The surface that this nanobody covered was made mostly of loops, flanked by strands and a short helix, and it mixed hydrophobic side chains with basic and acidic ones. It belongs to a Stenotrophomonas protein containing a peptidase S24/S26A/S26B/S26C domain.

Target sequence, possibly a single domain: MGDVCMSTQPHPQIQSYPSPVLMPPPNGQAYVLVRDNLNAPTFEIGDVLQVDLSVVRCRWDGVYVIELNGRQIVRRVQVRPGKNGRPSFYVFTTSNRDLGFFVELDDLIVLGEVKTVCCVRSVS

Starting nanobody, numbered sequentially rather than by an antibody scheme: QVQLQESGGGLVQAGGSLRLSCAASGSLSKFYIVDWDRQAPGKQRELVATINGYGHTDYADSVKGRFTISRDNAKNTVYLQMNSLKPEDTAVYYCNAKQLRAGAPARKYWGQGTQVTVSS

A model of the two together, with the target as the first chain:
């Protein structure tokens, strides 16, 4: 018997599911279902991420849900020095630091910070 | 498409308060993140406050505790309540919005700016 994880997000286009098997997230948090292997093995398909939606800027290095080109994606983001005392941000998958890219302060759209992961594993 | 118009700027004595308004010409949905920026003469533009479509906020350290950003979606307006004003707060204040769009880059909108002058 495997755990069933429900993904809920506050974005109006995202379907929310009440579930008697899962606790609803605290206010200001969402569950995000991992749907690709871009951050494997740190996050694997089927894992559920608990996201703090009250975090709307990247003030520290961490794992964030960001918006890029109309998509909500999970990436590690590191604060780096930028021009004229403004920060720049290095954005990469948790699996490959070397293939990241830089985003300027005005272009980084932070939707929340990943705080925990609920990992799915087989019990049979 | 949304147009943004700031109002509420003016001259105020140090320690005083002002409330800026950013009125949108169209509906501000939960897909809009709205910021207040400011730029003083000879200085670079800085973020003052931000509010997302769900009401979560963040502030520049220099204004935290004195300024409050809020939004009233029924009036399509975002406010910046500025209390305990200091001469260092003197600047042109700009409202801007980012519209999140599925499958496309976010669309950005800027207001014209409103002058705030804080006398000592």
């Amino acid at each position: 018997m495997g755990d069933v994880c429900m993904s809920t997000q506050p974005h109006p286009q995202i379907q929310s599911y009440p579930s008697p098997v899962l606790m609803p997230p605290p206010n200001g948090q969402a569950y995000v279902l991992v749907r690709d292997n871009l951050n494997a093995p740190t996050f694997e398909i089927g894992d559920v991420l608990q996201v703090d939606l009250s975090v709307v800027r990247c003030r520290w290095d961490g794992v964030y849900v960001i918006e890029l080109n109309g998509r909500q994606i999970v990436r590690r983001v590191q604060v780096r020095p930028g021009k004229n005392g403004r920060p720049s941000f290095y954005v990469f998958t948790t699996s490959n630091r070397d293939l990241g890219f830089f985003v300027e302060l005005d272009d980084l759209i932070v939707l929340g910070e990943v705080k925990t992961v609920c990992c799915v594993r087989s019990v049979s | 498409q949304v147009q943004l118009q700031e109002s509420g700027g003016g001259l105020v004595q140090a320690g005083g308060s002002l409330r800026l308004s950013c009125a949108a010409s169209g509906s501000l949905s939960k897909f809009y993140i709205v910021d207040w920026d400011r730029q003083a003469p000879g200085k670079q533009r800085e973020l003052v406050a931000t509010i997302n479509g769900y009401g979560h906020t963040d502030y520049a350290d220099s204004v935290k505790g004195r300024f409050t950003i809020s939004r009233d979606n029924a009036k399509n307006t975002v406010y910046l309540q500025m209390n305990s004003l200091k001469p260092e707060d003197t600047a042109v204040y700009y409202c801007n919005a980012k519209q999140l769009r599925a499958g496309a880059p976010a669309r950005k909108y800027w207001g014209q700016g409103t002058q705030v002058t804080v006398s000592s």

At the start, CDR2 and the nearby framework lay against the target's Leu53, Ser54, Arg57 and Arg59, while CDR3 reached its Glu67, Gly70, Asp107 and Ile109. The structures and binding effects described here, however plausible, were computed and not measured. Each mutant was built on the best design so far and compared with it.

## Mutant 1: D58Q

Asp58 in CDR2 packed against the target's Arg57 and formed salt bridges with Arg57 and Arg59. With D58Q, computed binding went down sharply. The mutant had no reliable placement on the target, probably because a neutral amide cannot replace a carboxylate between arginines.

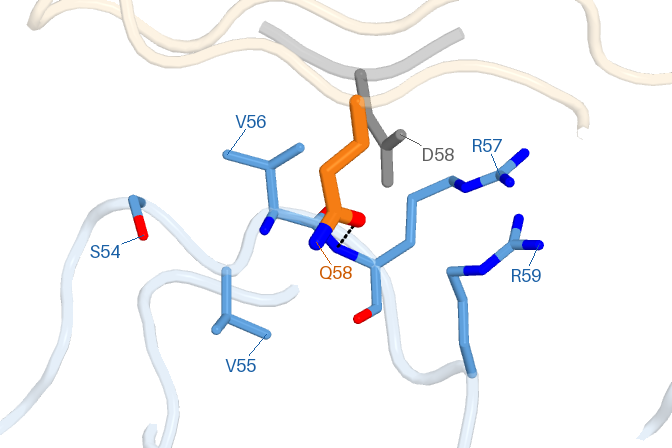
D58Q beside target residues Ser54 to Arg57 and Arg59, with the old side chain gray, the new one orange and the target blue. Dashes in these pictures mark polar contacts in a single prediction; the text counts only contacts that most of the models share.

## Mutant 2: F31S

F31S replaced a CDR1 phenylalanine that had no lasting contact with the target. Computed binding went down. Ser31 made no steady contact either, so the contacts did not explain the loss.

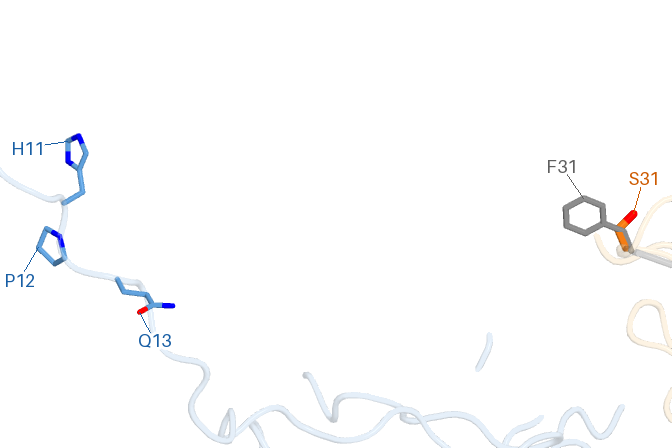
F31S with the target's His11, Pro12 and Gln13.

## Mutant 3: H56F

His56 in CDR2 rested on the target's Leu53 and Ser54. When it became phenylalanine, computed binding went up, making this the best design so far. Phe56 kept those contacts and reached the target's Gly28, while the binder's Thr50 settled against Arg57. A larger, less polar ring probably suited the leucine and the exposed glycine backbone better.

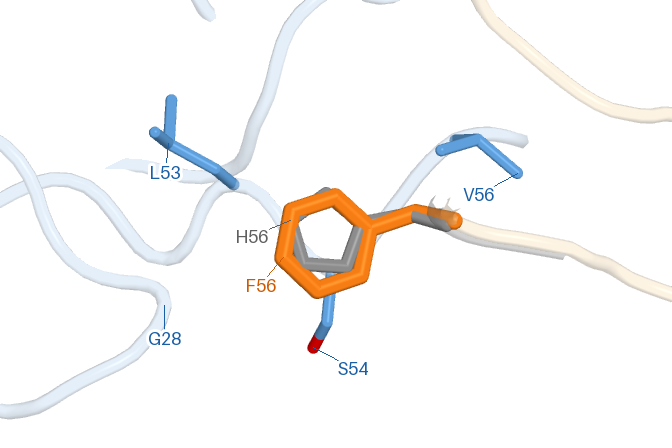
H56F with the target's Gly28, Leu53, Ser54 and Val56.

## Mutant 4: Y59F and G103I

Tyr59 in CDR2 made a backbone hydrogen bond to the target's Arg59, and Gly103 in CDR3 grazed its Asn69 and Gly70. The two mutations together sent computed binding down. Phe59 preserved the hydrogen bond, and Ile103 only brushed Gly70. CDR2 gained contacts, but the binder's Arg45 lost a salt bridge to the target's Asp106, and Leu100 left Ile109. A branched residue may have distorted CDR3, though neither mutation was tested alone.

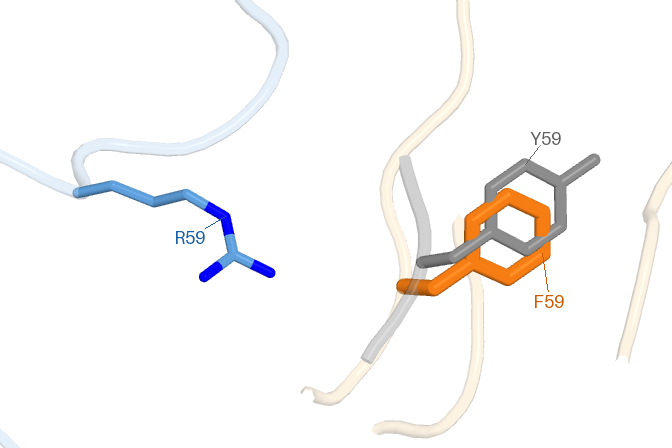
Y59F beside the target's Arg59.

## Mutant 5: A104P and K108I

In CDR3, Ala104 hydrogen-bonded backbone to backbone with the target's Asn69 and Gly70, while Lys108 paired with its Asp107 and bonded to the Asp106 backbone. Computed binding went down for this double mutant. Pro104 merely packed against Asn69, and Ile108 had no steady partner. Proline lacks a backbone NH and isoleucine lacks a charge, so either could have been responsible.

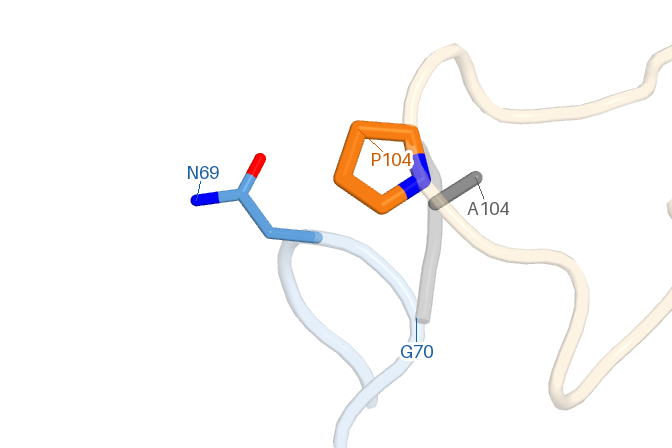
A104P with the target's Asn69 and Gly70.

## Mutant 6: A104L

A104L altered the same alanine, whose backbone bonded to the target's Asn69 and Gly70. Computed binding stayed about level, and Ala104 was retained. Leu104 still bonded to Gly70, though not to Asn69, suggesting that the main chain mattered more here than side-chain size.

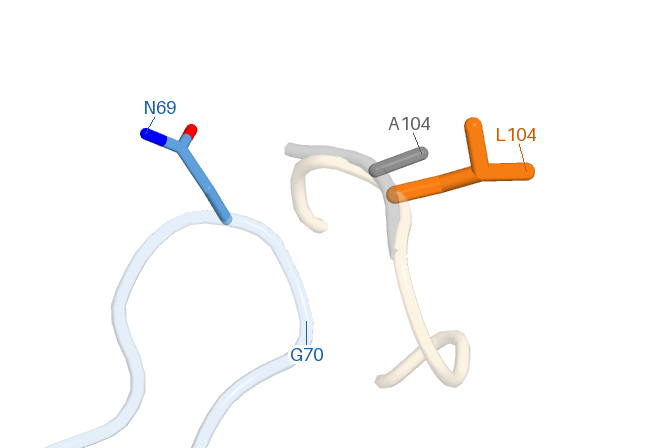
A104L with the target's Asn69 and Gly70.

## Mutant 7: D58E and G103N

The binder's Asp58 lay against the target's Arg57 and paired with Arg59, while Gly103 skimmed Asn69 and Gly70. With both replaced, computed binding went down. Glu58 kept the salt bridge and Asn103 formed a backbone bond with Gly70, but the binder's Tyr59 lost its bond to Arg59, and Thr50 moved from Arg57 to Val56. The longer acid may have displaced CDR2, although its effect could not be separated from that of G103N.

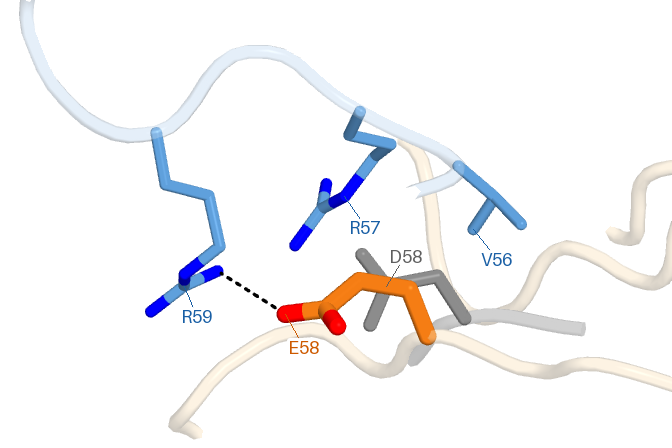
D58E with the target's Val56, Arg57 and Arg59.

## Mutant 8: T50F and A102Y

Thr50 in CDR2 packed against the target's Arg57, and Ala102 in CDR3 lightly touched its Gly70. Putting rings at both positions drove computed binding far down. Phe50 lay on the target's Val56, Tyr102 found no lasting contact, and the binder's Arg45 lost its salt bridge to Asp106. The added bulk at one or both sites may have shifted the nanobody.

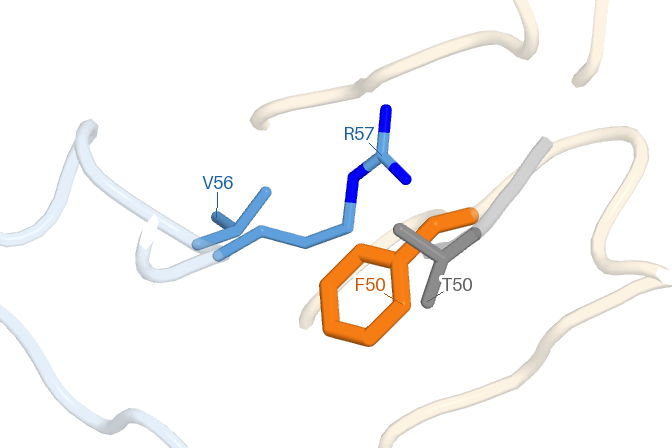
T50F with the target's Val56 and Arg57.

## Mutant 9: L100Y

Leu100 in CDR3 sat against the target's Glu67 and Ile109. Under L100Y, computed binding went down steeply. Tyr100 kept Glu67 but lost Ile109, and new CDR2 contacts with the target's Val56 did not compensate. The long, polar-tipped ring probably fitted this spot less well than an aliphatic side chain.

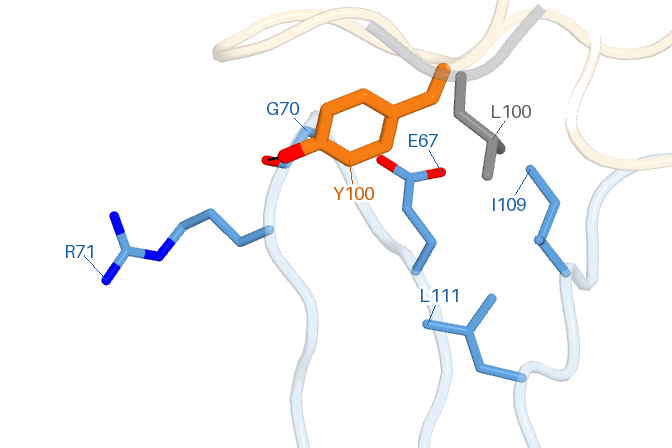
L100Y with the target's Glu67, Gly70, Arg71, Ile109 and Leu111.

## Mutant 10: F56H and A104G

The binder's Phe56 covered the target's Gly28, Leu53 and Ser54, and Ala104 bonded to the backbone of Asn69 and Gly70. Computed binding went down when they became histidine and glycine. His56 no longer reached Gly28, and Gly104 only grazed Glu67 and Gly70. Undoing H56F might have been enough to cause the loss, though a more flexible CDR3 could have added to it.

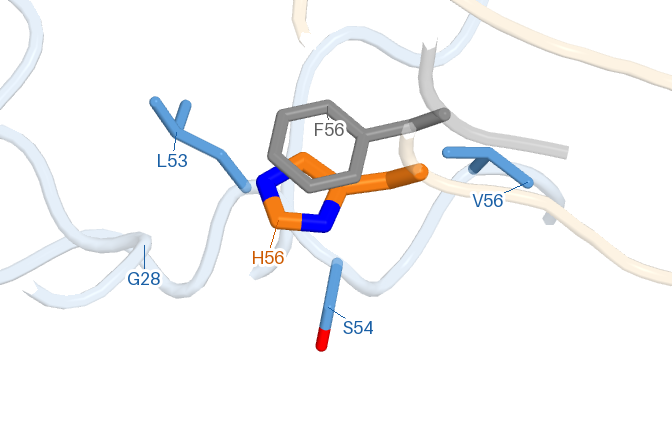
F56H with the target's Gly28, Leu53, Ser54 and Val56.

## Mutant 11: N52L and K108L

Asn52 in CDR2 brushed the target's Leu53 and Val56, while Lys108 engaged its Asp106 and Asp107. With leucine at both positions, computed binding went down heavily. No dependable binding position emerged. Losing the positive charge was a plausible cause, as in mutant 5, but N52L may have contributed.

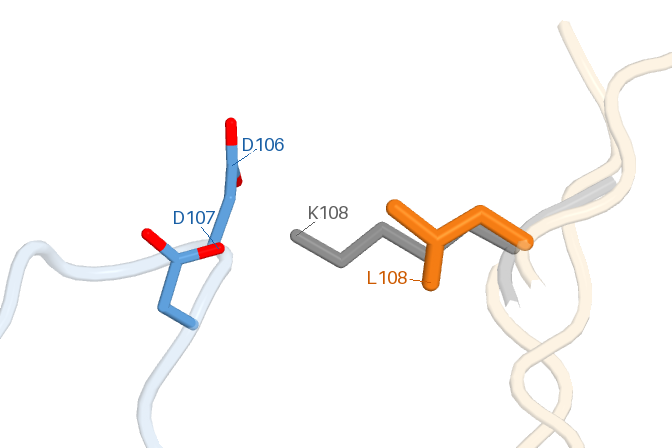
K108L, laid onto the earlier design's pose, with the target's Asp106 and Asp107.

## Mutant 12: L100I

L100I exchanged the CDR3 leucine lying on the target's Glu67 and Ile109 for its isomer. Computed binding was essentially unchanged, and Leu100 stayed. Ile100 held Ile109 and traded Glu67 for Leu111. Set beside L100Y, this suggested that aliphatic packing on Ile109 counted for more than the contact with Glu67.

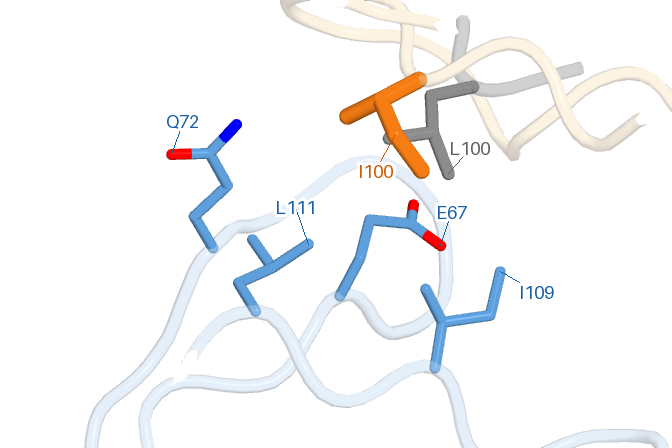
L100I with the target's Glu67, Gln72, Ile109 and Leu111.

## Mutant 13: F56L and K98I

The binder's Phe56 lay on the target's Gly28, Leu53 and Ser54, and Lys98 in CDR3 packed against Ile109 and bonded to the Asp106 backbone. These mutations took computed binding a long way down, and the complex could not be modelled with confidence. The loss of the flat ring, the lysine's amino group or both may have been to blame.

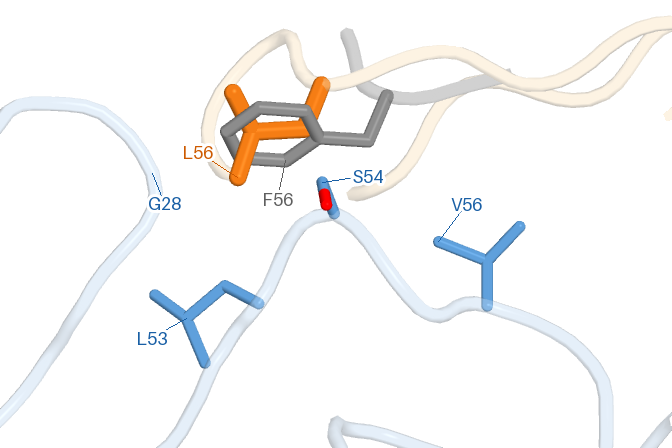
F56L with the target's Gly28, Leu53, Ser54 and Val56.

## Mutant 14: P105Q and A106H

In CDR3, Pro105 lightly touched the target's Asn69, and Ala106 grazed its Glu67 and Ile109. Computed binding went down greatly after their replacement. Neither new residue made steady contact, and the neighboring Ala104 lost its backbone bond to the target's Gly70. One or both original residues probably helped shape the loop.

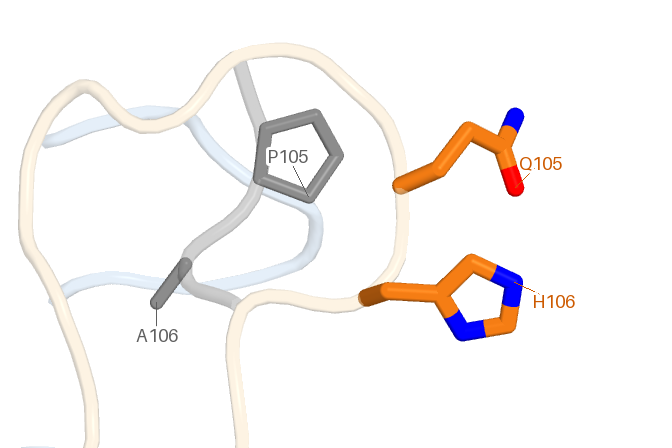
A106H and P105Q, with the old binder laid onto the new pose and no target residue close enough to draw.

## Mutant 15: I33L and Q99E

Ile33 in CDR1 just reached the target's Ile109, and Gln99 in CDR3 had no lasting target contact. With this pair of mutations, computed binding went up, and both were kept. Leu33 grazed the target's Val56 and Ile109, while Glu99 made no steady contact. The binder's Tyr32 now packed on Ile109 and Leu111, and Thr50 shifted its packing from Arg57 to Val56. The benefit was probably indirect and could not be assigned to either mutation.

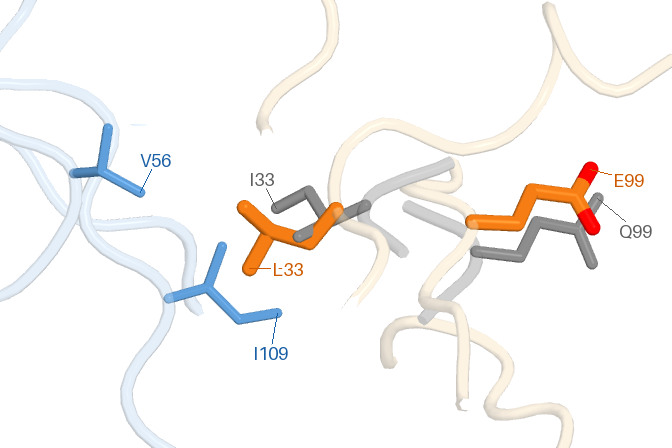
I33L and Q99E with the target's Val56 and Ile109.

## What the predictions favored

The best design overall carried I33L, H56F and Q99E. Its computed binding was far above that of the starting nanobody, and its interface was predicted with moderate confidence.

Final sequence: QVQLQESGGGLVQAGGSLRLSCAASGSLSKFYLVDWDRQAPGKQRELVATINGYGFTDYADSVKGRFTISRDNAKNTVYLQMNSLKPEDTAVYYCNAKELRAGAPARKYWGQGTQVTVSS

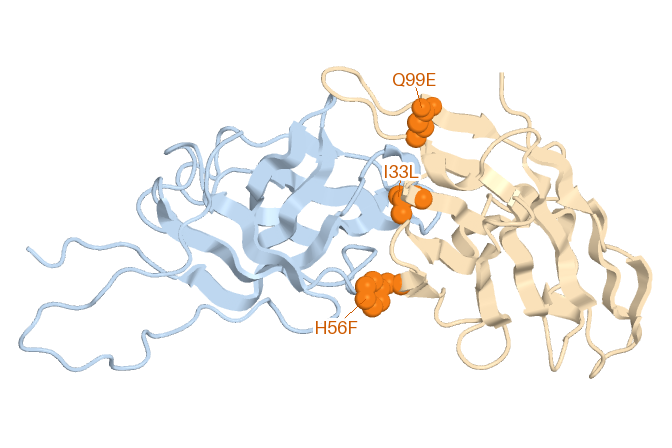
The final complex, with the target pale blue, the binder pale orange and side chains differing from the start as orange spheres.

Single mutations gave the clearest guidance. The predictions favored an acid at binder position 58, facing the target's Arg57 and Arg59, and phenylalanine at 56, over Gly28, Leu53 and Ser54. At 100 they favored leucine or isoleucine against the target's Ile109, which the binder's Tyr32 also covered in the final model. Position 104 accepted alanine or leucine, both of which kept a backbone bond to the target's Gly70.

Paired mutations pointed less firmly toward keeping the binder's Lys98 and Lys108 near the target's Asp106 and Asp107, keeping Leu33 with Glu99, and leaving Gly103, Pro105 and Ala106 in CDR3 alone. The changes to avoid, on these predictions, were neutralizing Asp58, placing tyrosine at 100, adding rings at both 50 and 102, and replacing Phe31 with serine, even though that phenylalanine made no steady contact with the target.